# Designing a minibinder against an Actinomycetota thioesterase domain

The target is a thioesterase domain-containing protein from Actinomycetota.

Target sequence: MRADDFPPISDELLQTWSRFPSWDQDTNMALHMGFIVEDIRAGYARLRMPISPNIMQPAGLIHGGAIASLIDTAVVPALGGVGVEPTRMVTISMNINYMGAISDEDAMCEGWITRQGRSIIFCSAEVTGAQSGKVCATGTLVYKV

Starting binder sequence: MKSLSEIREMLKDPKERAKALELLKEALEASKNGGMSPSQKSKAEAAINVLERDDQFVAIAINILQ

Structure prediction before any mutation:
């Protein structure tokens, strides 16, 4: 399990990040998409994207833009787990390889830090089908903090 | 039969968490005959996964089920 390669976060950080994604907001992208956190470690997170009609492209597959949103969001609690404040996080770049389709199950995304600099953090992500475990996409990201 | 909201309240009591987890599993199994929206099923599955990882993640499970 990839999560086991990452240190646990403190109870204090876990309590704070249990408020993700709402942060007492009425709406935001993660709330709109319905993203659900399933694991947070120091430099790692795992999120679920529930399948719904609103994220499907016309051929009946989950839209690549929804997958991209899941990837970008999944690294946010991974950064939170190493103490980065959510208001300081800015996406600089994402590179995504789409290598499989999802049509009839929730998507799962793991996001993790690969290199942490002072103001720039490099991350990776992997998207799979929640039931099948089939790899749908991989991503590499650069964040400013 | 307890609702997801009732199960959510049980999770706040450490003594009830094991029972709450079993009730979540039962509710998800029963949903094959209807009674849960797709969103509720995804939330139940996510909460079960969280609770089976570590008791310290209970705050995340509670938030999922609100």
């Amino acid at each position: 399990m990839r999560a086991d390669d990452f240190p646990p976060i403190s109870d204090e950080l876990l309590q704070t990040w249990s408020r993700f994604p709402s942060w007492d907001q009425d709406t935001n992208m993660a709330l709109h998409m319905g993203f659900i956190v399933e694991d947070i470690r120091a430099g790692y997170a795992r999120l679920r994207m529930p399948i719904s009609p609103n994220i499907m492209q016309p051929a009946g597959l989950i839209h690549g833009g929804a997958i991209a949103s899941l990837i970008d969001t999944a690294v946010v609690p991974a950064l939170g787990g190493v103490g980065v404040e959510p208001t300081r996080m800015v996406t600089i770049s994402m590179n995504i390889n789409y290598m499989g389709a999802i049509s009839d199950e929730d998507a799962m995304c793991e996001g993790w830090i690969t290199r942490q600099g002072r103001s720039i953090i490099f991350c990776s992500a992997e998207v799979t089908g929640a039931q099948s475990g089939k790899v749908c996409a991989t991503g590499t990201l650069v964040y400013k903090v | 039969m307890k609702s997801l909201s009732e199960i959510r309240e049980m999770l706040k009591d450490p003594k009830e968490r094991a029972k709450a987890l079993e009730l979540l599993k039962e509710a998800l199994e029963a949903s094959k005959n209807g009674g849960m929206s797709p969103s509720q099923k995804s939330k139940a599955e996510a909460a079960i996964n969280v609770l089976e990882r570590d008791d310290q993640f209970v705050a995340i499970a509670i938030n999922i089920l609100q």

Every structure and outcome here is a computational prediction, and no binding has been measured.

## 1. Val50Phe

Val50, in the binder's third helix, rests against the target's Glu38. The Val50Phe substitution is predicted to be roughly neutral for affinity, so the starting design remains the incumbent.

The ring keeps Glu38 and reaches target Asp39, but the binder's Glu45 loses its salt bridge to target Arg48, and its Ser42 leaves target Pro50. Gains and losses may cancel.

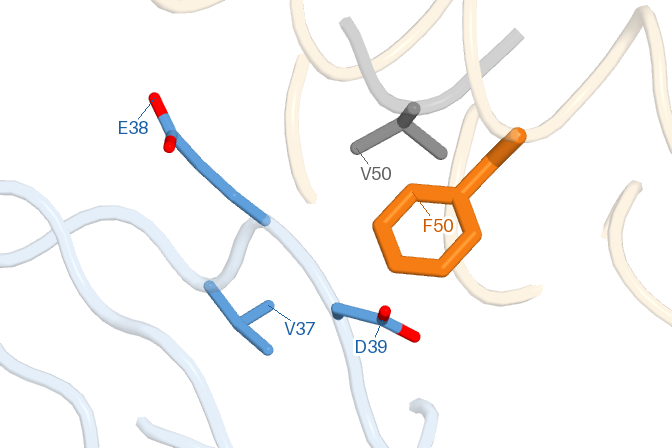
Val50Phe beside target Val37, Glu38 and Asp39, with the old side chain gray, the new one orange and target residues blue. Throughout, dashed lines are the polar contacts of just the one model drawn; the text counts only contacts that most of the models share.

## 2. Phe57Leu

Phe57, in the loop between the binder's third and fourth helices, contacts target Leu14 and Asp39. With Phe57Leu, predicted binding rises sharply, and this variant becomes the incumbent.

Leucine keeps both partners, while the binder's Asn49 lies closer against target Glu38. A smaller, flexible hydrophobe probably fits here more comfortably than a rigid ring, enough to outweigh a lost salt bridge between binder Arg53 and target Asp4.

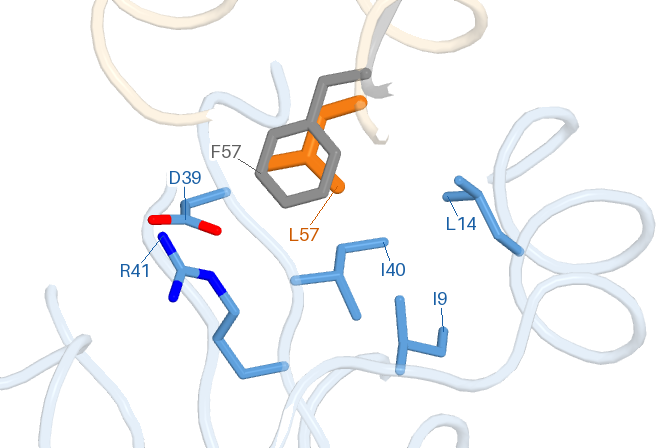
Phe57Leu among target Ile9, Leu14, Asp39, Ile40 and Arg41.

## 3. Arg53Tyr

The binder's Arg53 forms a salt bridge with target Asp39 and touches target Met1 and Arg46, with the like charge of Arg41 also close. With Arg53Tyr, the binder likely ranks far below the incumbent.

The model no longer places the binder reliably. Tyrosine cannot form the salt bridge, which suggests that pairing with Asp39 is worth more than relief from the neighboring positive charges.

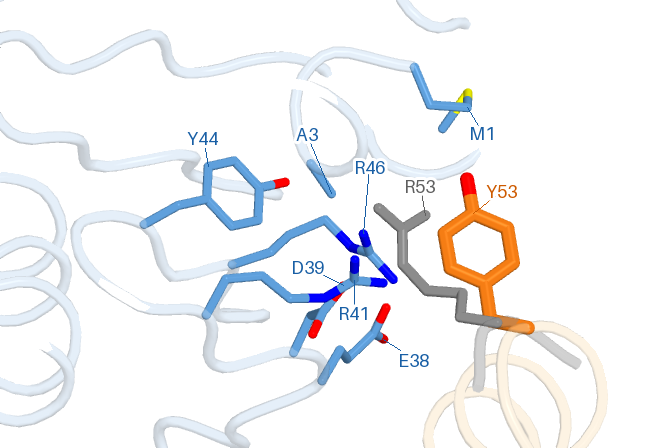
Arg53Tyr near target Met1, Asp39, Arg41 and Arg46.

## 4. Lys43Asp + Ala59Lys

The binder's Lys43 grazes target Ile36, and its Ala59, in the fourth helix, just reaches target Ser18. The Lys43Asp + Ala59Lys variant is modelled to engage the target far less strongly than the incumbent does.

No dependable binding mode emerges, and such light contacts do not explain why. Either the charge reversal or the long new lysine could be responsible.

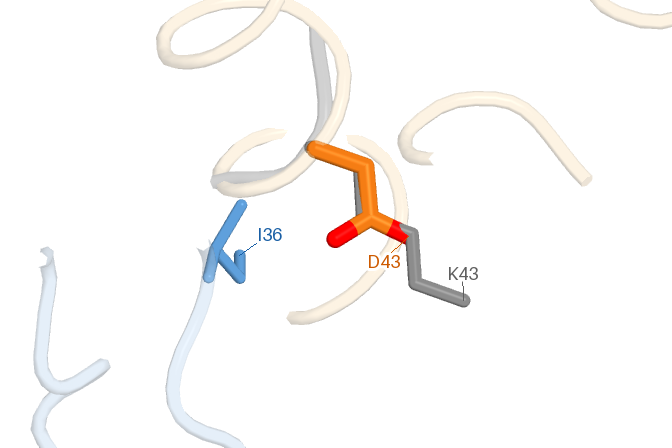
Lys43Asp near target Ile36, with the variant laid onto the earlier pose.

## 5. Val50His + Asp54Leu

The binder's Val50 lies against target Glu38, while its loop residue Asp54 brushes target Arg41. Together, Val50His + Asp54Leu are predicted to reduce affinity severely.

The binder's placement becomes uncertain. Size at position 50 is an unlikely explanation, since phenylalanine is tolerated in the starting design. Histidine's polarity or a hydrophobe in the loop may be at fault.

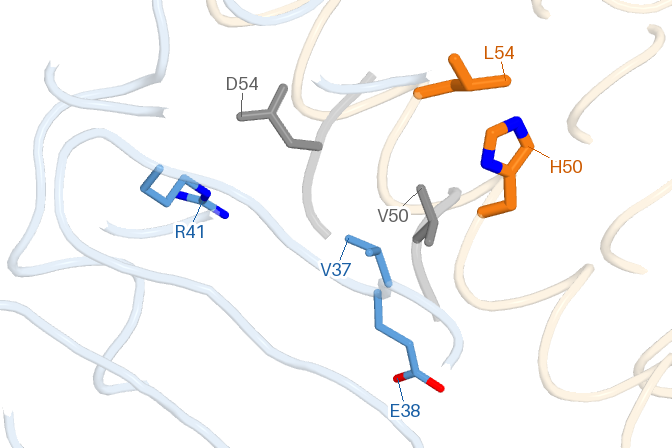
Val50His + Asp54Leu near target Val37, Glu38 and Arg41, laid onto the earlier pose.

## 6. Asp54Glu + Ile60Pro

Binder Asp54 has only its faint contact with target Arg41, whereas binder Ile60 nestles among target Leu14, Ser18, Val37 and Ile40. For Asp54Glu + Ile60Pro, computed binding falls far below the incumbent's.

The model cannot settle on a complex. Proline is the likelier cause, since it shortens a well-packed side chain and can distort the helix, but it is not tested alone.

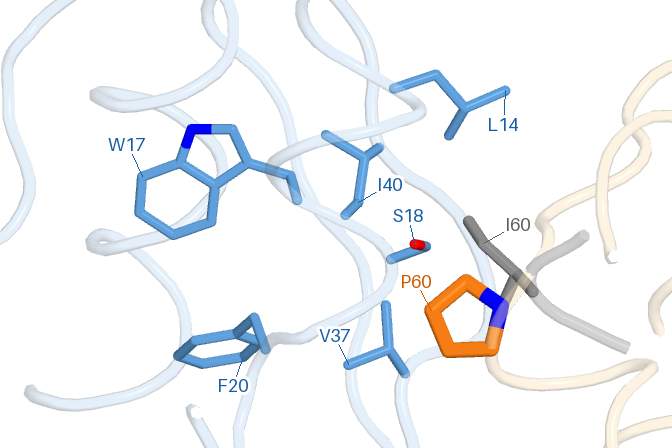
Ile60Pro among target Leu14, Ser18, Val37 and Ile40.

## 7. Asn63Arg

Asn63, in the binder's fourth helix, hydrogen-bonds to the backbone of target Ser18. With Asn63Arg, the binder likely ranks below the incumbent.

Arginine keeps that bond and lies along target Ser18 and Arg19, so added contact does not guarantee a gain. Restraining a long side chain beside another positive charge may cost more than it returns.

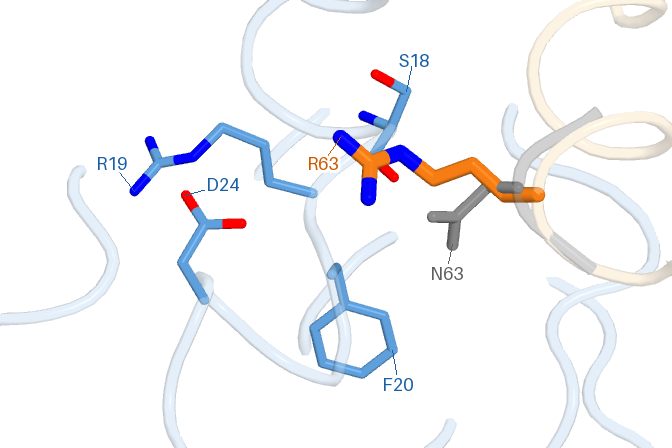
Asn63Arg near target Ser18, Arg19, Phe20 and Asp24.

## 8. Asn49Lys

The binder's Asn49 both touches and hydrogen-bonds to target Glu38. The Asn49Lys variant is expected to engage the target less strongly than the incumbent does.

Lysine still touches Glu38, but the hydrogen bond disappears and no salt bridge replaces it. Asparagine's short amide seems better positioned, and the target's nearby Arg46 and Arg48 may discourage another positive charge.

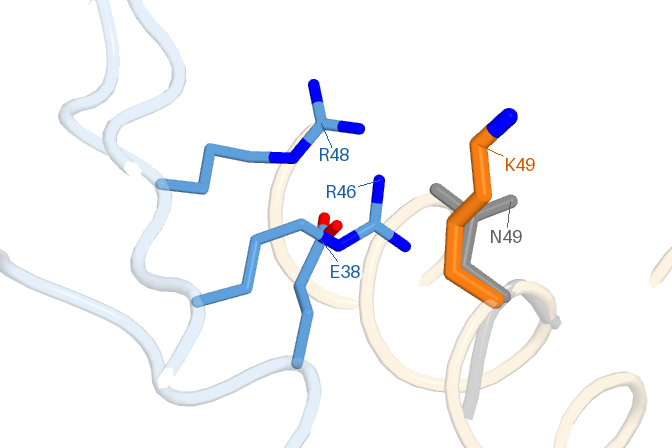
Asn49Lys near target Glu38, Arg46 and Arg48.

## 9. Ala46His + Asn49Arg

Binder Ala46 sits against target Ile36 and Glu38, one helical turn from binder Asn49 and its hydrogen bond to Glu38. The Ala46His + Asn49Arg pair is predicted to weaken affinity greatly.

No convincing arrangement of the two proteins remains. Histidine may crowd the space alanine occupies, and arginine may share lysine's difficulty at position 49.

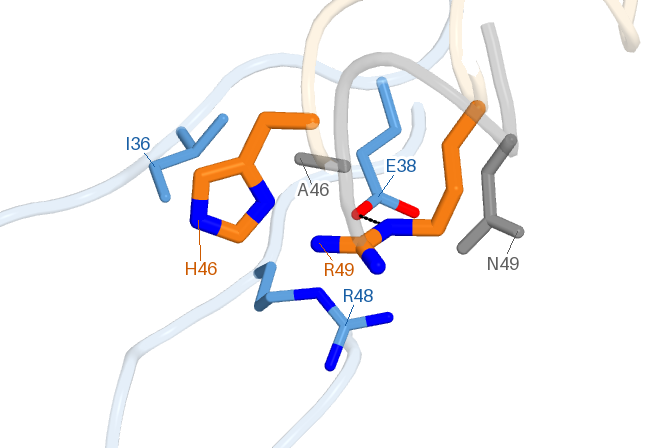
Ala46His + Asn49Arg near target Ile36, Glu38 and Arg48.

## 10. Met10Leu + Ala59Pro

Met10, in the binder's first helix, has no consistent contact with the target, and binder Ala59 only skims target Ser18. With Met10Leu + Ala59Pro, predicted binding goes up, and both substitutions join the incumbent.

The binder's Pro59 now meets target Leu14, although its Leu57 loses that contact. Proline is often tolerated near the start of a helix and may steady this one. Leu10 stays off the interface but could help the fold, so neither gets sole credit.

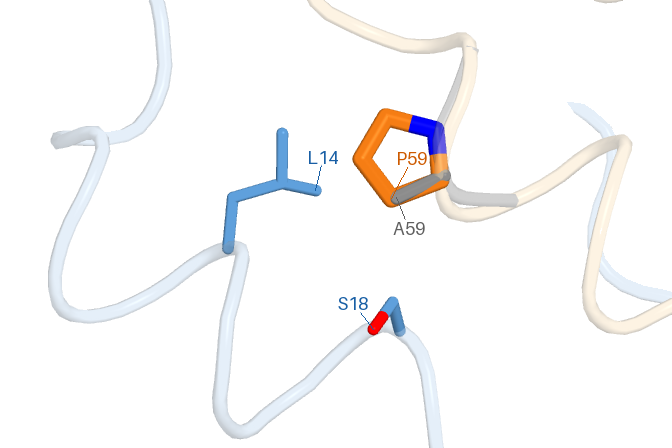
Ala59Pro beside target Leu14 and Ser18.

## 11. Asn63Met

The binder's Asn63 lies against target Ser18 and hydrogen-bonds to its backbone. With Asn63Met, the binder likely ranks below the incumbent.

Methionine keeps the contact but loses the bond. The binder's Gln56 also loses hydrogen bonds to target Asp11 and the backbone of target Ile9, and a new salt bridge from binder Asp54 to target Arg41 apparently fails to compensate. Taken with the arginine result, this suggests position 63 prefers a short polar side chain.

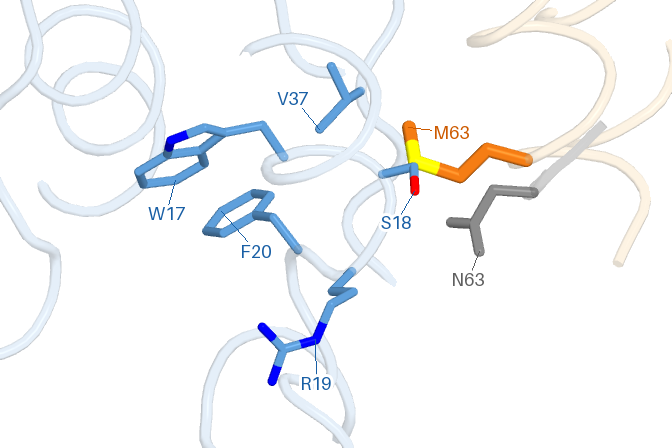
Asn63Met near target Trp17, Ser18, Arg19 and Phe20.

## 12. Ala46Ser + Val50Tyr

The binder's Ala46 and Val50 both press against target Glu38, and Ala46 also touches target Ile36. The Ala46Ser + Val50Tyr variant is modelled to engage the target much less strongly than the incumbent does.

Its position on the target is unresolved. Each substitution adds a hydroxyl to a nonpolar contact, and burying either without a hydrogen-bond partner could be costly.

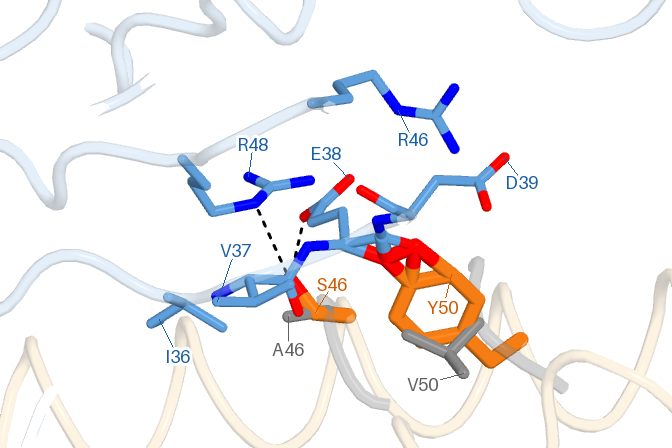
Ala46Ser + Val50Tyr near target Ile36, Val37, Glu38 and Asp39.

## 13. Asp54Ser + Ile60Leu

Binder Asp54 sits at the fringe of target Arg41, and binder Ile60 contacts target Leu14, Ser18, Val37 and Ile40. The Asp54Ser + Ile60Leu pair is predicted to enhance affinity, and the variant becomes the incumbent.

Ser54 remains peripheral. Leu60 gives up Val37 but keeps the other partners, and binder Leu57 regains target Leu14. Leucine's shape and greater helix propensity may seat this region better, though serine's contribution cannot be separated out.

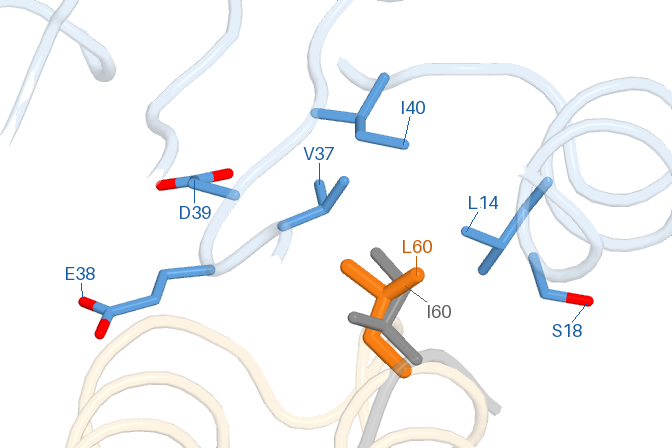
Ile60Leu among target Leu14, Ser18, Val37 and Ile40.

## 14. Leu57Val

The binder's Leu57 rests against target Leu14 and Asp39. For Leu57Val, computed binding is down from the incumbent's.

Valine only grazes target Leu14, Asp39 and Ile40, although binder Leu60 picks up Asp39. Position 57 appears to have a preferred size, with phenylalanine too bulky and valine too short.

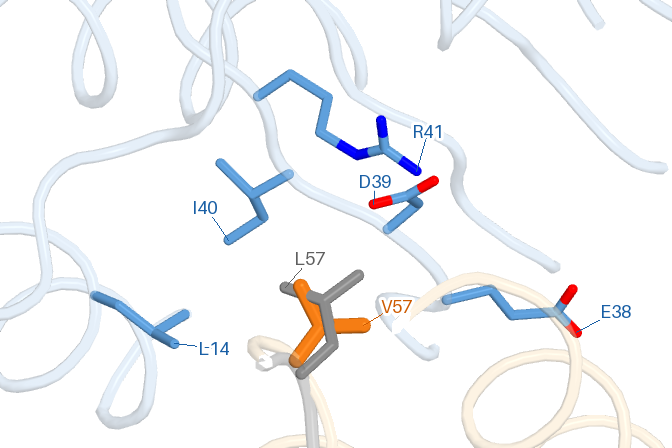
Leu57Val near target Leu14, Asp39 and Ile40.

## 15. Val50Tyr + Pro59Met

Binder Val50 contacts target Glu38, and binder Pro59 contacts target Leu14. With Val50Tyr + Pro59Met, the binder likely ranks far below the incumbent.

The model finds no trustworthy docking. Both variants containing Tyr50 fare badly, which casts suspicion on its hydroxyl, but losing proline's rigidity could also matter here.

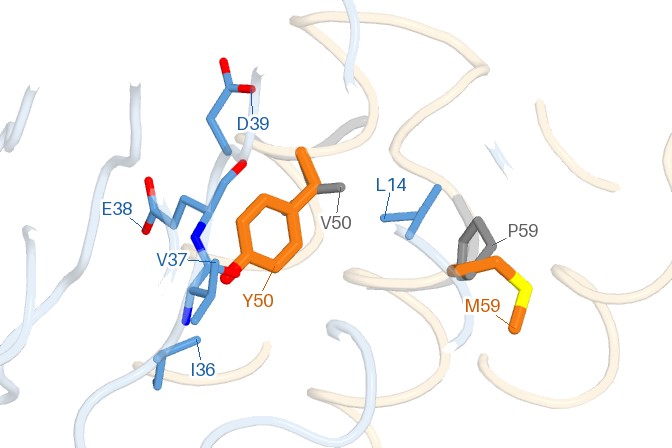
Val50Tyr + Pro59Met near target Leu14, Glu38 and Asp39, laid onto the earlier pose.

## 16. Ser42Trp + Ala46Tyr

The binder's Ser42 touches target Pro50 and hydrogen-bonds to target Asp106, while its Ala46 fits against target Ile36 and Glu38. The Ser42Trp + Ala46Tyr variant is expected to engage the target far less strongly than the incumbent does.

The binder shifts. Trp42 meets target Leu31, Gly34 and Ile36, and Tyr46 reaches target Pro21, Ile36 and Val37. They hydrogen-bond to the target backbone at Gly34 and Phe20, respectively, but binder Asn49 and Val50 both lose target Glu38. The large rings probably cannot fit the original arrangement.

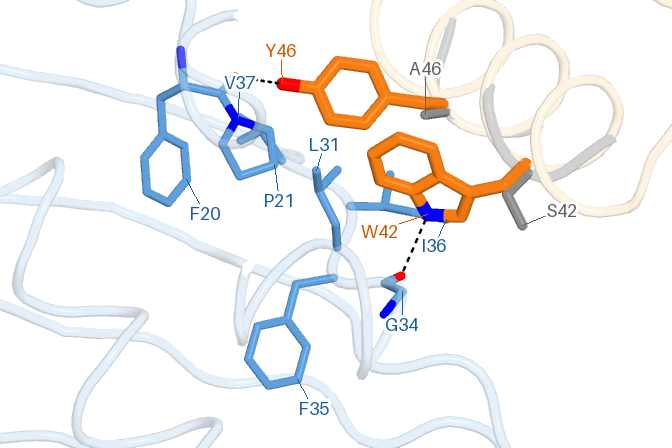
Ser42Trp + Ala46Tyr near target Phe20, Pro21, Leu31, Gly34 and Ile36, with the old binder laid onto the new pose.

## What this target wants from a binder

The best design is variant 13, carrying Met10Leu + Asp54Ser + Phe57Leu + Ala59Pro + Ile60Leu. Its interface is modelled with confidence, and it is predicted to bind far better than the start.

Final binder sequence: MKSLSEIRELLKDPKERAKALELLKEALEASKNGGMSPSQKSKAEAAINVLERSDQLVPLAINILQ

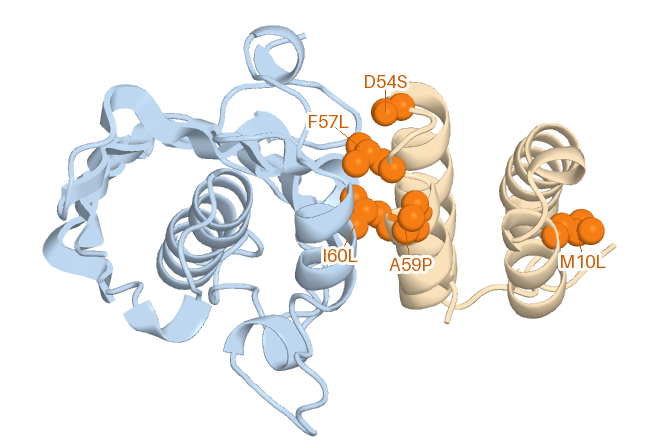
The final complex, with the target pale blue, the binder pale orange and side chains that differ from the start as orange spheres.

Around the target's Leu14 and Ile40, the predictions favor medium-sized aliphatic side chains. Leucine at binder position 57 has the clearest support, while Pro59 and Leu60 each arrive with a second substitution.

Along the target's Ile36 to Asp39 strand, they favor keeping the binder's small Ala46, nonpolar Val50, Asn49 for its hydrogen bond to Glu38, and Arg53 for its salt bridge to Asp39. Short, polar Asn63 suits the backbone of target Ser18. The binder's Ser42, Glu45, Gln56 and Ile64 complete the interface, though none is varied alone.

The predictions disfavor lysine at binder position 49, long side chains at 63, tyrosine at 53, and phenylalanine or valine at 57. On the weaker evidence of paired substitutions, they also argue against large rings at 42 and 46, polar rings at 50 and proline at 60.